# Mutations in a nanobody designed against a Por secretion sorting domain

The target is the Por secretion system C-terminal sorting domain from Chryseobacterium.

Target sequence: MISQGSFKDFSVKITSGLAVNDVNGPKTTEISIYPNPADTFVEVKNLKGKADYSIFSADGRLVQQGEIDANNRINVASLIKGMYVITLKDDKNTYNTKLIKK

Starting nanobody, numbered sequentially along the chain: QVQLQESGGGLVQAGGSLRLSCAASGSISSFSQLGWYRQAPGKQRELVAVITRLATLYADSVKGRFTISRDNAKNTVYLQMDSLRPEDTAVYYCNAGSVGRPGERYWGQGTQVTVSS

Structure prediction before any mutation:
Amino acid sequence: MISQGSFKDFSVKITSGLAVNDVNGPKTTEISIYPNPADTFVEVKNLKGKADYSIFSADGRLVQQGEIDANNRINVASLIKGMYVITLKDDKNTYNTKLIKK
Amino acid sequence: QVQLQESGGGLVQAGGSLRLSCAASGSISSFSQLGWYRQAPGKQRELVAVITRLATLYADSVKGRFTISRDNAKNTVYLQMDSLRPEDTAVYYCNAGSVGRPGERYWGQGTQVTVSS
Repeated sequence: MISQGSFKDFSVKITSGLAVNDVNGPKTTEISIYPNPADTFVEVKNLKGKADYSIFSADGRLVQQGEIDANNRINVASLIKGMYVITLKDDKNTYNTKLIKK
Repeated sequence: QVQLQESGGGLVQAGGSLRLSCAASGSISSFSQLGWYRQAPGKQRELVAVITRLATLYADSVKGRFTISRDNAKNTVYLQMDSLRPEDTAVYYCNAGSVGRPGERYWGQGTQVTVSS
């Protein structure tokens, strides 16, 4: 029986191409974030309406979630340096984009 | 401590389907995330899919073919695997964890999936 708690005997590898925005609609459907790399927050461009966000580390661990604020911003000040995936979900669509935290 | 037990693995021909199940010893609604990872022989364990209250995330290699879901009443998380390919052959592991605690994750023992051509 495998022990409980942290699982420290295996390396976890994120597959290539994880969590990029791959919406194939007209060229106007792509969302992006700025600045990227980011320090304290990112602004989400081309987002229509309200959305929930989730931030995953490169190994797929959820590190932060919430609603995008009134300024279309996500506070990322508490993230450690590294690569992350942000998912955004509105009433109709789910979008993914990469975040580099500096 | 929570224990996770995978089931549903087996041998299947390419193009076929399997559904993996992961039963938890406690309520899965208490976890901020549930997921599936896989490890092929000689390779590192890799993400397959994650589900949270707000989102799902899939590896590009399985997007459109695999679906993660959960049934809180049965304390079970599922991975529906369609259009299976030989490269999907691996041991599949269920995973549960909480936000903000990088060392606090629970793993099952794994279930073997083998896809023959």

All structures and binding effects described here are computed predictions, not laboratory measurements.

## 1. S32D, T56I and R101Y

The binder bearing S32D, T56I and R101Y is predicted to bind better than the starting design and becomes the current lead. In CDR3, Tyr101 lies against target Arg61, whereas Arg101 had no stable partner. Asp32 only grazes the target, and Ile56 stays clear. The binder repositions, its Gly100 gaining a backbone hydrogen bond with target Leu62 and its Arg105 losing a salt bridge to target Asp59. No single mutation can be credited.

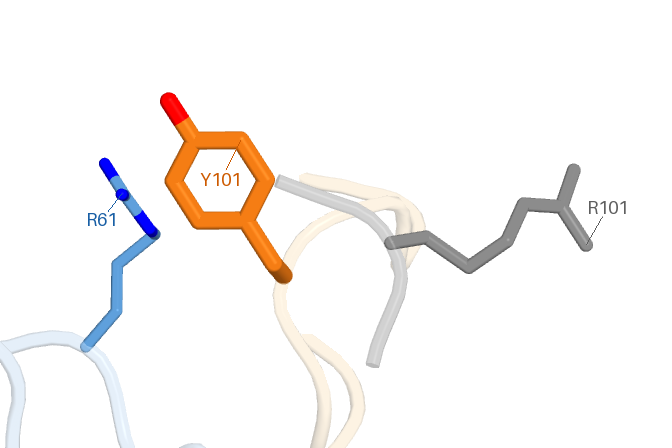
R101Y beside target Arg61, with the old side chain gray, the new one orange and target residues blue. Here and below, any dashes link polar atoms that lie close in one sampled model; the description keeps to bonds found in a majority of the models.

## 2. D32S, V99P and G100N

With D32S, V99P and G100N, the binder is expected to bind less strongly than the current lead. Pro99 gives up most of valine's contact with target Leu62, Val63 and Gln64, and Asn100 loses the backbone bond to Leu62. Distortion of CDR3 is plausible, although the CDR1 reversion may contribute.

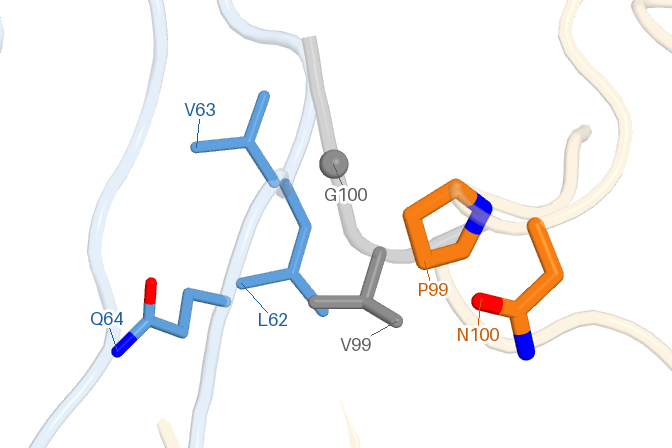
V99P and G100N with target Leu62, Val63 and Gln64.

## 3. A55V

A55V boosts predicted binding and is carried forward. In CDR2, valine keeps alanine's contacts with target Phe56 and Thr87 and also reaches Lys89. The branched side chain probably covers more of this strand surface.

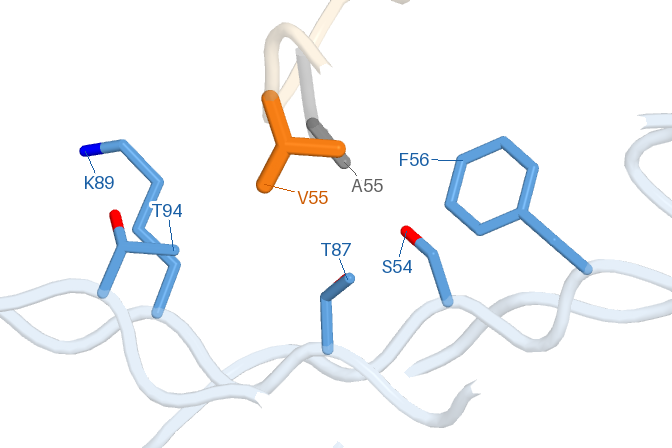
A55V among target Ser54, Phe56, Thr87, Lys89 and Thr94.

## 4. Q33A

The Q33A variant is modelled to bind less tightly than the current lead. Gln33 in CDR1 hydrogen-bonds to the backbone of target Gly60 and Leu62. Alanine retains only nonpolar contact with Leu62 and the binder moves, suggesting that the amide anchors this target loop.

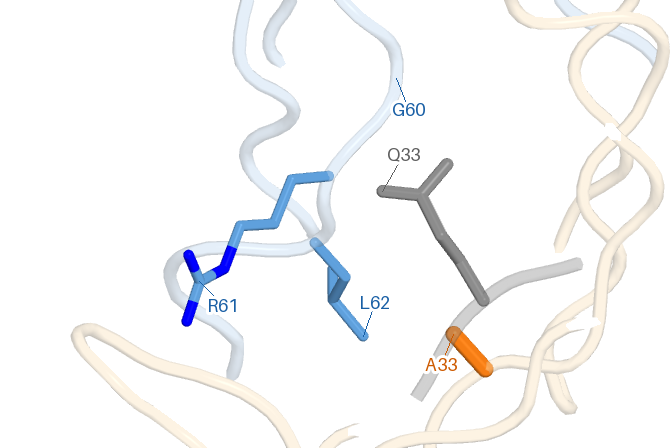
Q33A beside target Gly60, Arg61 and Leu62.

## 5. V50F and L57P

V50F and L57P together produce looser predicted binding. In CDR2, Leu57 rests on target Phe56 and Thr87, while proline only brushes Phe56. The bulkier Phe50 adds no firm contact. The binder resettles, and a new salt bridge from its Arg53 to target Asp52 evidently does not compensate.

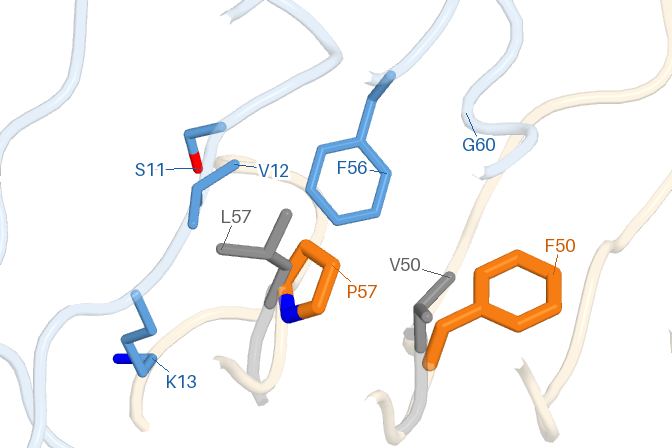
L57P and V50F with target Ser11, Val12, Lys13, Phe56 and Gly60, the old binder overlaid on the new pose.

## 6. L57A

With L57A, the computed interaction is undermined. Alanine loses leucine's contacts with target Phe56 and Thr87 and merely skims Ser11 in an altered pose. Position 57 appears to need a side chain large enough to cover the phenylalanine.

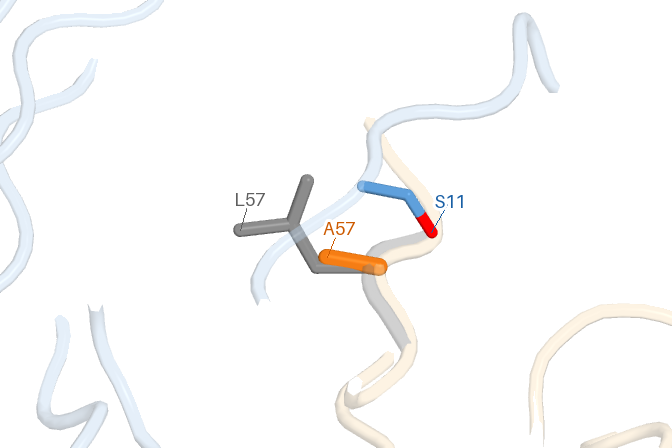
L57A near target Ser11, the old binder overlaid on the new pose.

## 7. R105N

The binder bearing R105N is predicted to hold the target less well than the current lead. Arg105 in CDR3 lies along target Arg61 despite their like charges, and asparagine hardly reaches it. Binder Gly100 also loses its bond to target Leu62. Arginine's long chain may provide support that outweighs the repulsion.

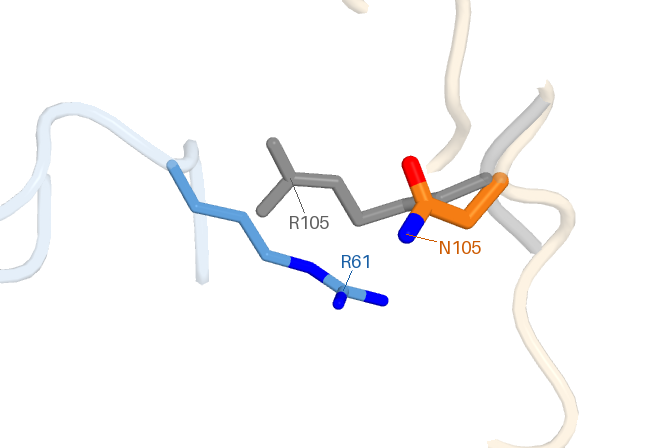
R105N beside target Arg61, the old binder overlaid on the new pose.

## 8. V99N

Given V99N, the binder is expected to bind less strongly. Asparagine keeps target Leu62 but trades Val63 and Gln64 for Gln65 as the binder shifts. A polar amide probably suits this largely nonpolar patch less well than valine does.

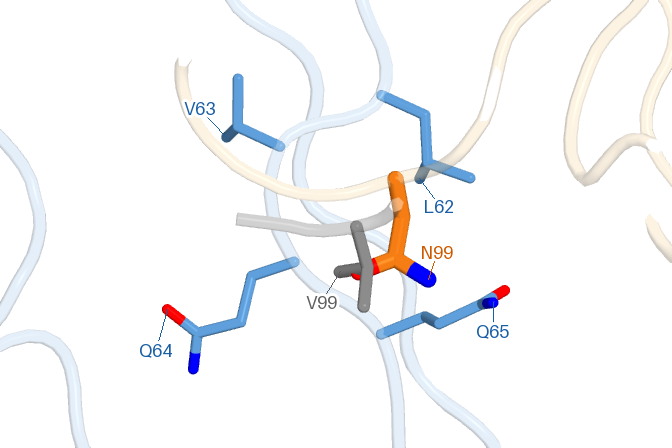
V99N with target Leu62, Val63, Gln64 and Gln65.

## 9. D32L and Y101A

D32L and Y101A reduce predicted binding. Leu32 remains as peripheral as aspartate was. In the current lead, Tyr101 touches target Val63 and hydrogen-bonds to Tyr84, and alanine does neither. That loss is the visible change, but the two effects are not separated.

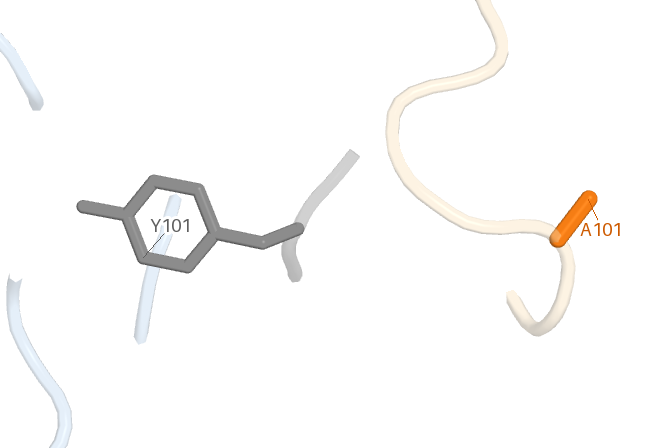
Y101A, with the old binder overlaid on the new pose.

## 10. D32E

The D32E variant is modelled to bind less tightly than the current lead. The longer glutamate gains a hydrogen bond to target Gln65, while binder Val55 loses contact with target Thr87. The contacts do not clearly explain the decline.

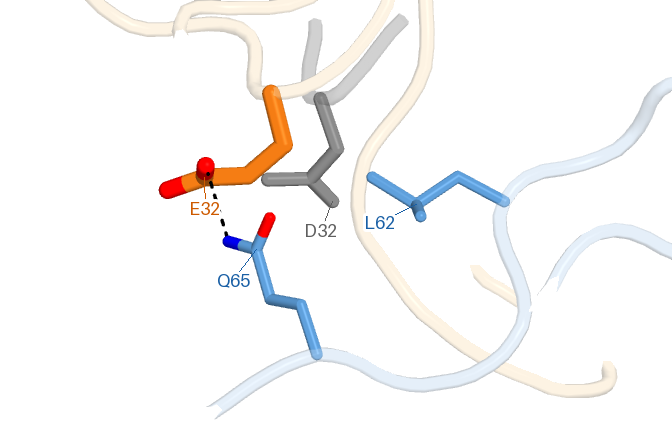
D32E beside target Leu62 and Gln65.

## 11. L54F

L54F produces looser predicted binding. Phenylalanine at this CDR2 position meets target Asp52, just as leucine does, so the ring gains no new partner. The binder moves and forms backbone bonds with target Ser11 and Lys13, without net benefit.

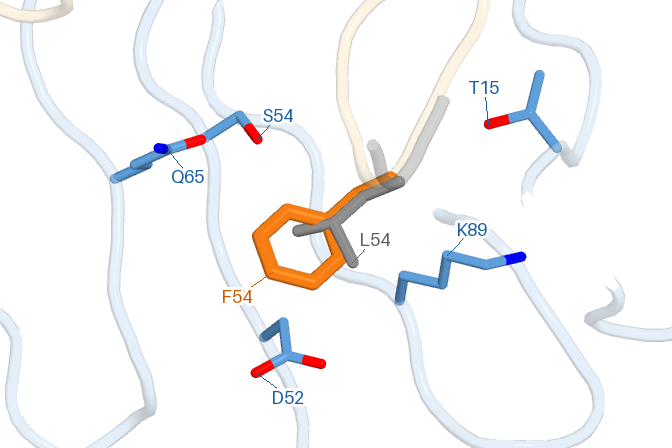
L54F with target Thr15, Asp52, Ser54, Gln65 and Lys89, the old binder overlaid on the new pose.

## 12. Y101Q

Under Y101Q, the computed interaction is essentially undisturbed, and the current lead keeps tyrosine. Glutamine loses the contacts with target Val63 and Tyr84, while binder Leu54 gains one with target Lys89. Those tyrosine contacts thus seem dispensable here, which cautions against blaming Y101A alone in variant 9.

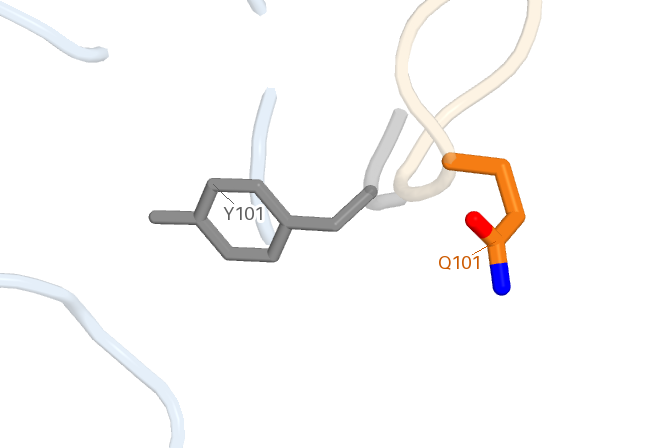
Y101Q, with the old binder overlaid on the new pose.

## 13. P102D

The binder bearing P102D is predicted to bind better and becomes the current lead. Aspartate, like proline, only grazes target Arg61, but neighboring binder Tyr101 gains a hydrogen bond to the backbone of target Ile80. Removing proline may let CDR3 settle, and a negative charge may suit the nearby arginine, although no salt bridge appears.

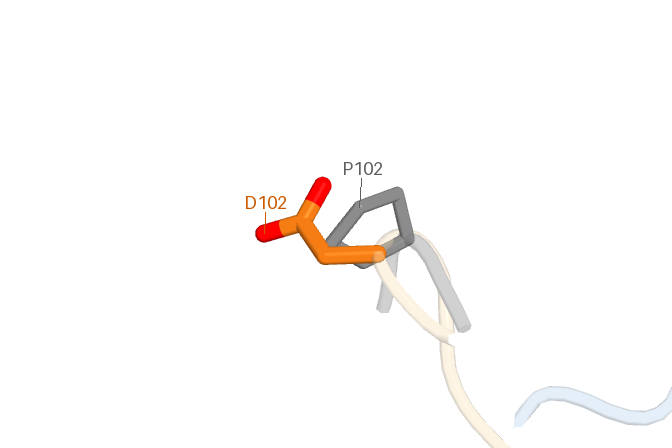
P102D, with the old binder overlaid on the new pose.

## 14. Y101W

With Y101W, the binder is expected to bind about as strongly, and the mutation is not adopted. Tryptophan keeps the backbone bond to target Arg61 and lies against Ser57, Val63, Ile80 and Tyr84, but lacks tyrosine's hydrogen bonds to the last two. Its broader ring, or contacts gained as the binder shifts, may offset that loss.

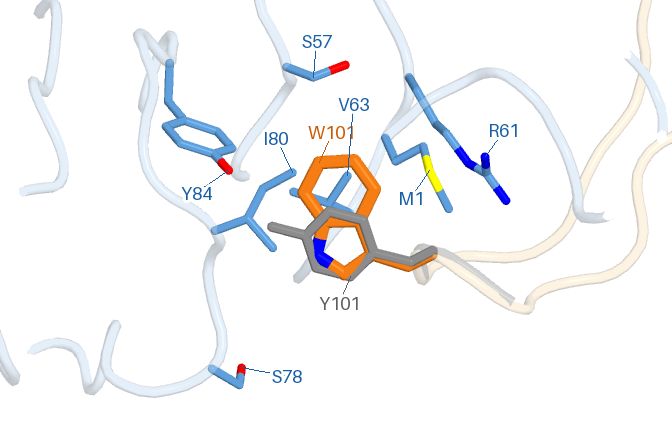
Y101W among target Ser57, Arg61, Val63, Ile80 and Tyr84, the old binder overlaid on the new pose.

## 15. G100R and Y101F

G100R and Y101F sharply reduce predicted binding. Both positions disengage, losing the backbone bonds to target Arg61 and Leu62 and all of the ring's contacts. Since position 101 tolerates glutamine and tryptophan, crowding by arginine at the closely fitted glycine is the likelier cause, though it is not isolated.

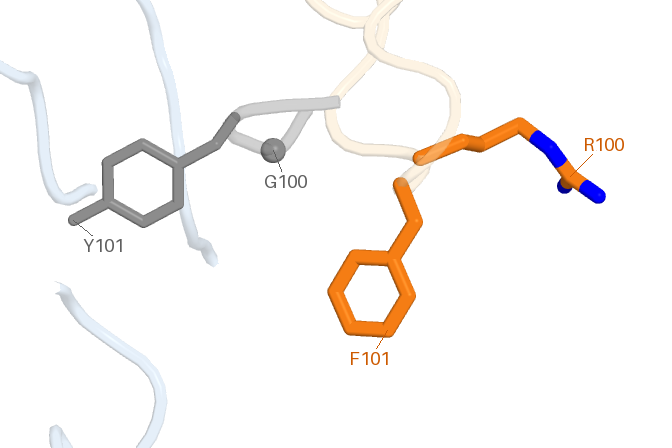
Y101F and G100R, with the old binder overlaid on the new pose.

## 16. V50A

The V50A variant is modelled to bind about as tightly as the current lead, which stays unchanged. Val50 only lightly touches target Phe56 and Gly60, so alanine probably forfeits little by losing them. The repositioned binder also picks up contacts with target Ser11, Val20 and Val23.

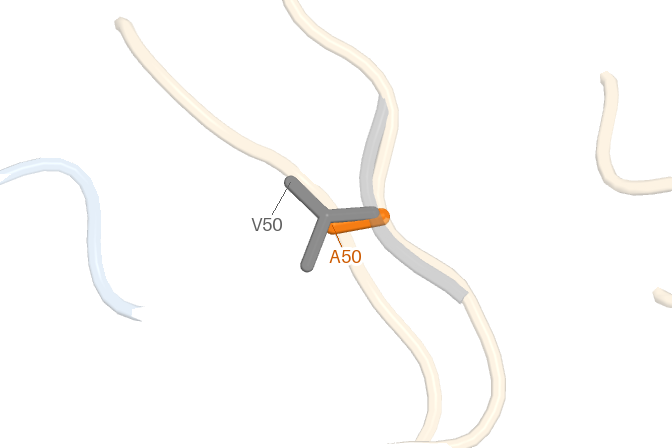
V50A, with the old binder overlaid on the new pose.

## 17. V50R

V50R produces looser predicted binding. Arginine hydrogen-bonds to the backbone of target Gly60, but binder Gln33 loses its own bond there, and framework Tyr37 loses its bond to the backbone of target Asp59. The long side chain appears to displace established partners of this loop.

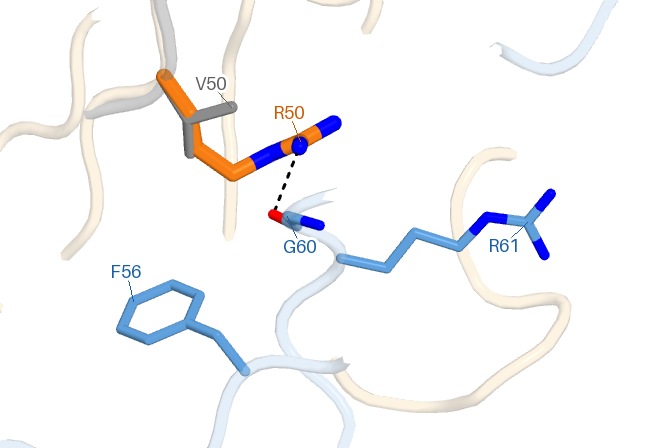
V50R with target Phe56, Gly60 and Arg61, the old binder overlaid on the new pose.

## 18. L54Y and L57Y

Through L54Y and L57Y, the computed interaction is reinforced, and both enter the current lead. Tyr54 extends beyond target Asp52 to Gln65, Gly66 and Glu67. Tyr57 keeps target Phe56 and exchanges Thr87 for Asn96. As the binder adjusts, its Thr52 gains a hydrogen bond to target Ser54. Given the L54F result, the gain may depend on the hydroxyl at 54, on Tyr57, or on both.

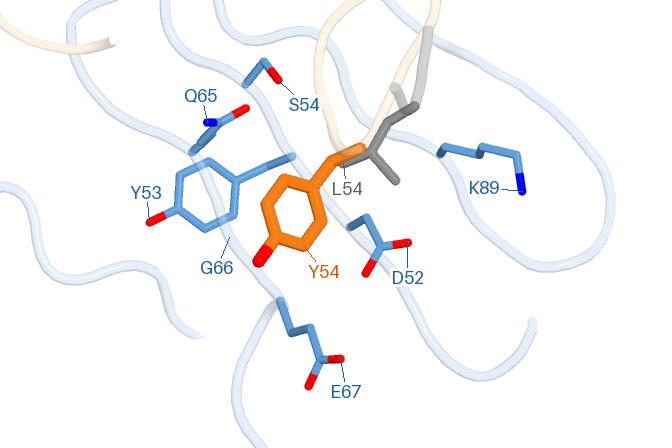
L54Y among target Asp52, Tyr53, Ser54, Gln65, Gly66, Glu67 and Lys89.

## 19. Y54D

The binder bearing Y54D is predicted to bind far worse than the current lead. Aspartate loses target Gln65, Gly66 and Glu67 and places a negative charge beside Asp52. Binder Arg53 also loses its backbone bond to target Gln65. Repulsion and lost surface probably act together.

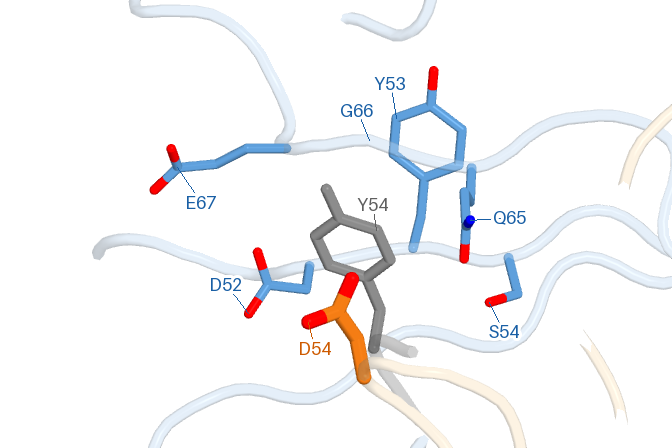
Y54D with target Asp52, Tyr53, Ser54, Gln65, Gly66 and Glu67.

## The resulting design

Variant 18 is the best overall, carrying S32D, L54Y, A55V, T56I, L57Y, R101Y and P102D. Its predicted binding far exceeds that of the starting design, and its interface is modelled with confidence.

Final sequence: QVQLQESGGGLVQAGGSLRLSCAASGSISSFDQLGWYRQAPGKQRELVAVITRYVIYYADSVKGRFTISRDNAKNTVYLQMDSLRPEDTAVYYCNAGSVGYDGERYWGQGTQVTVSS

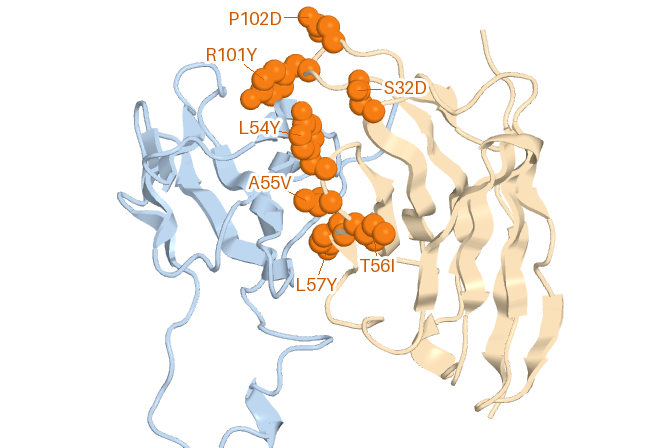
The final complex, with the target pale blue, the binder pale orange and side chains that differ from the start as orange spheres.

## What the predictions favor

The interface centers on the target loop from Gly60 to Leu62 and its flanking strands. There the predictions favor hydrogen bonds to the target backbone from binder Gln33, Tyr37 and Gly100, nonpolar Val99 against target Leu62 and Val63, and long Arg105 along target Arg61. Binder position 101 is more tolerant, with tyrosine or tryptophan fitting beside target Ile80 and Tyr84, and aspartate is preferred to proline at 102.

In CDR2, the favored arrangement is a small side chain at 50, valine at 55, and paired tyrosines: Tyr54 spanning target Asp52 and Gln65 to Glu67, and Tyr57 covering target Phe56.

The predictions disfavor negative charge at binder position 54, shortening of 33, 57 or 105, asparagine at 99, glutamate at 32 and arginine at 50. Replacing Gly100 also looks risky, although it is tested only alongside other mutations.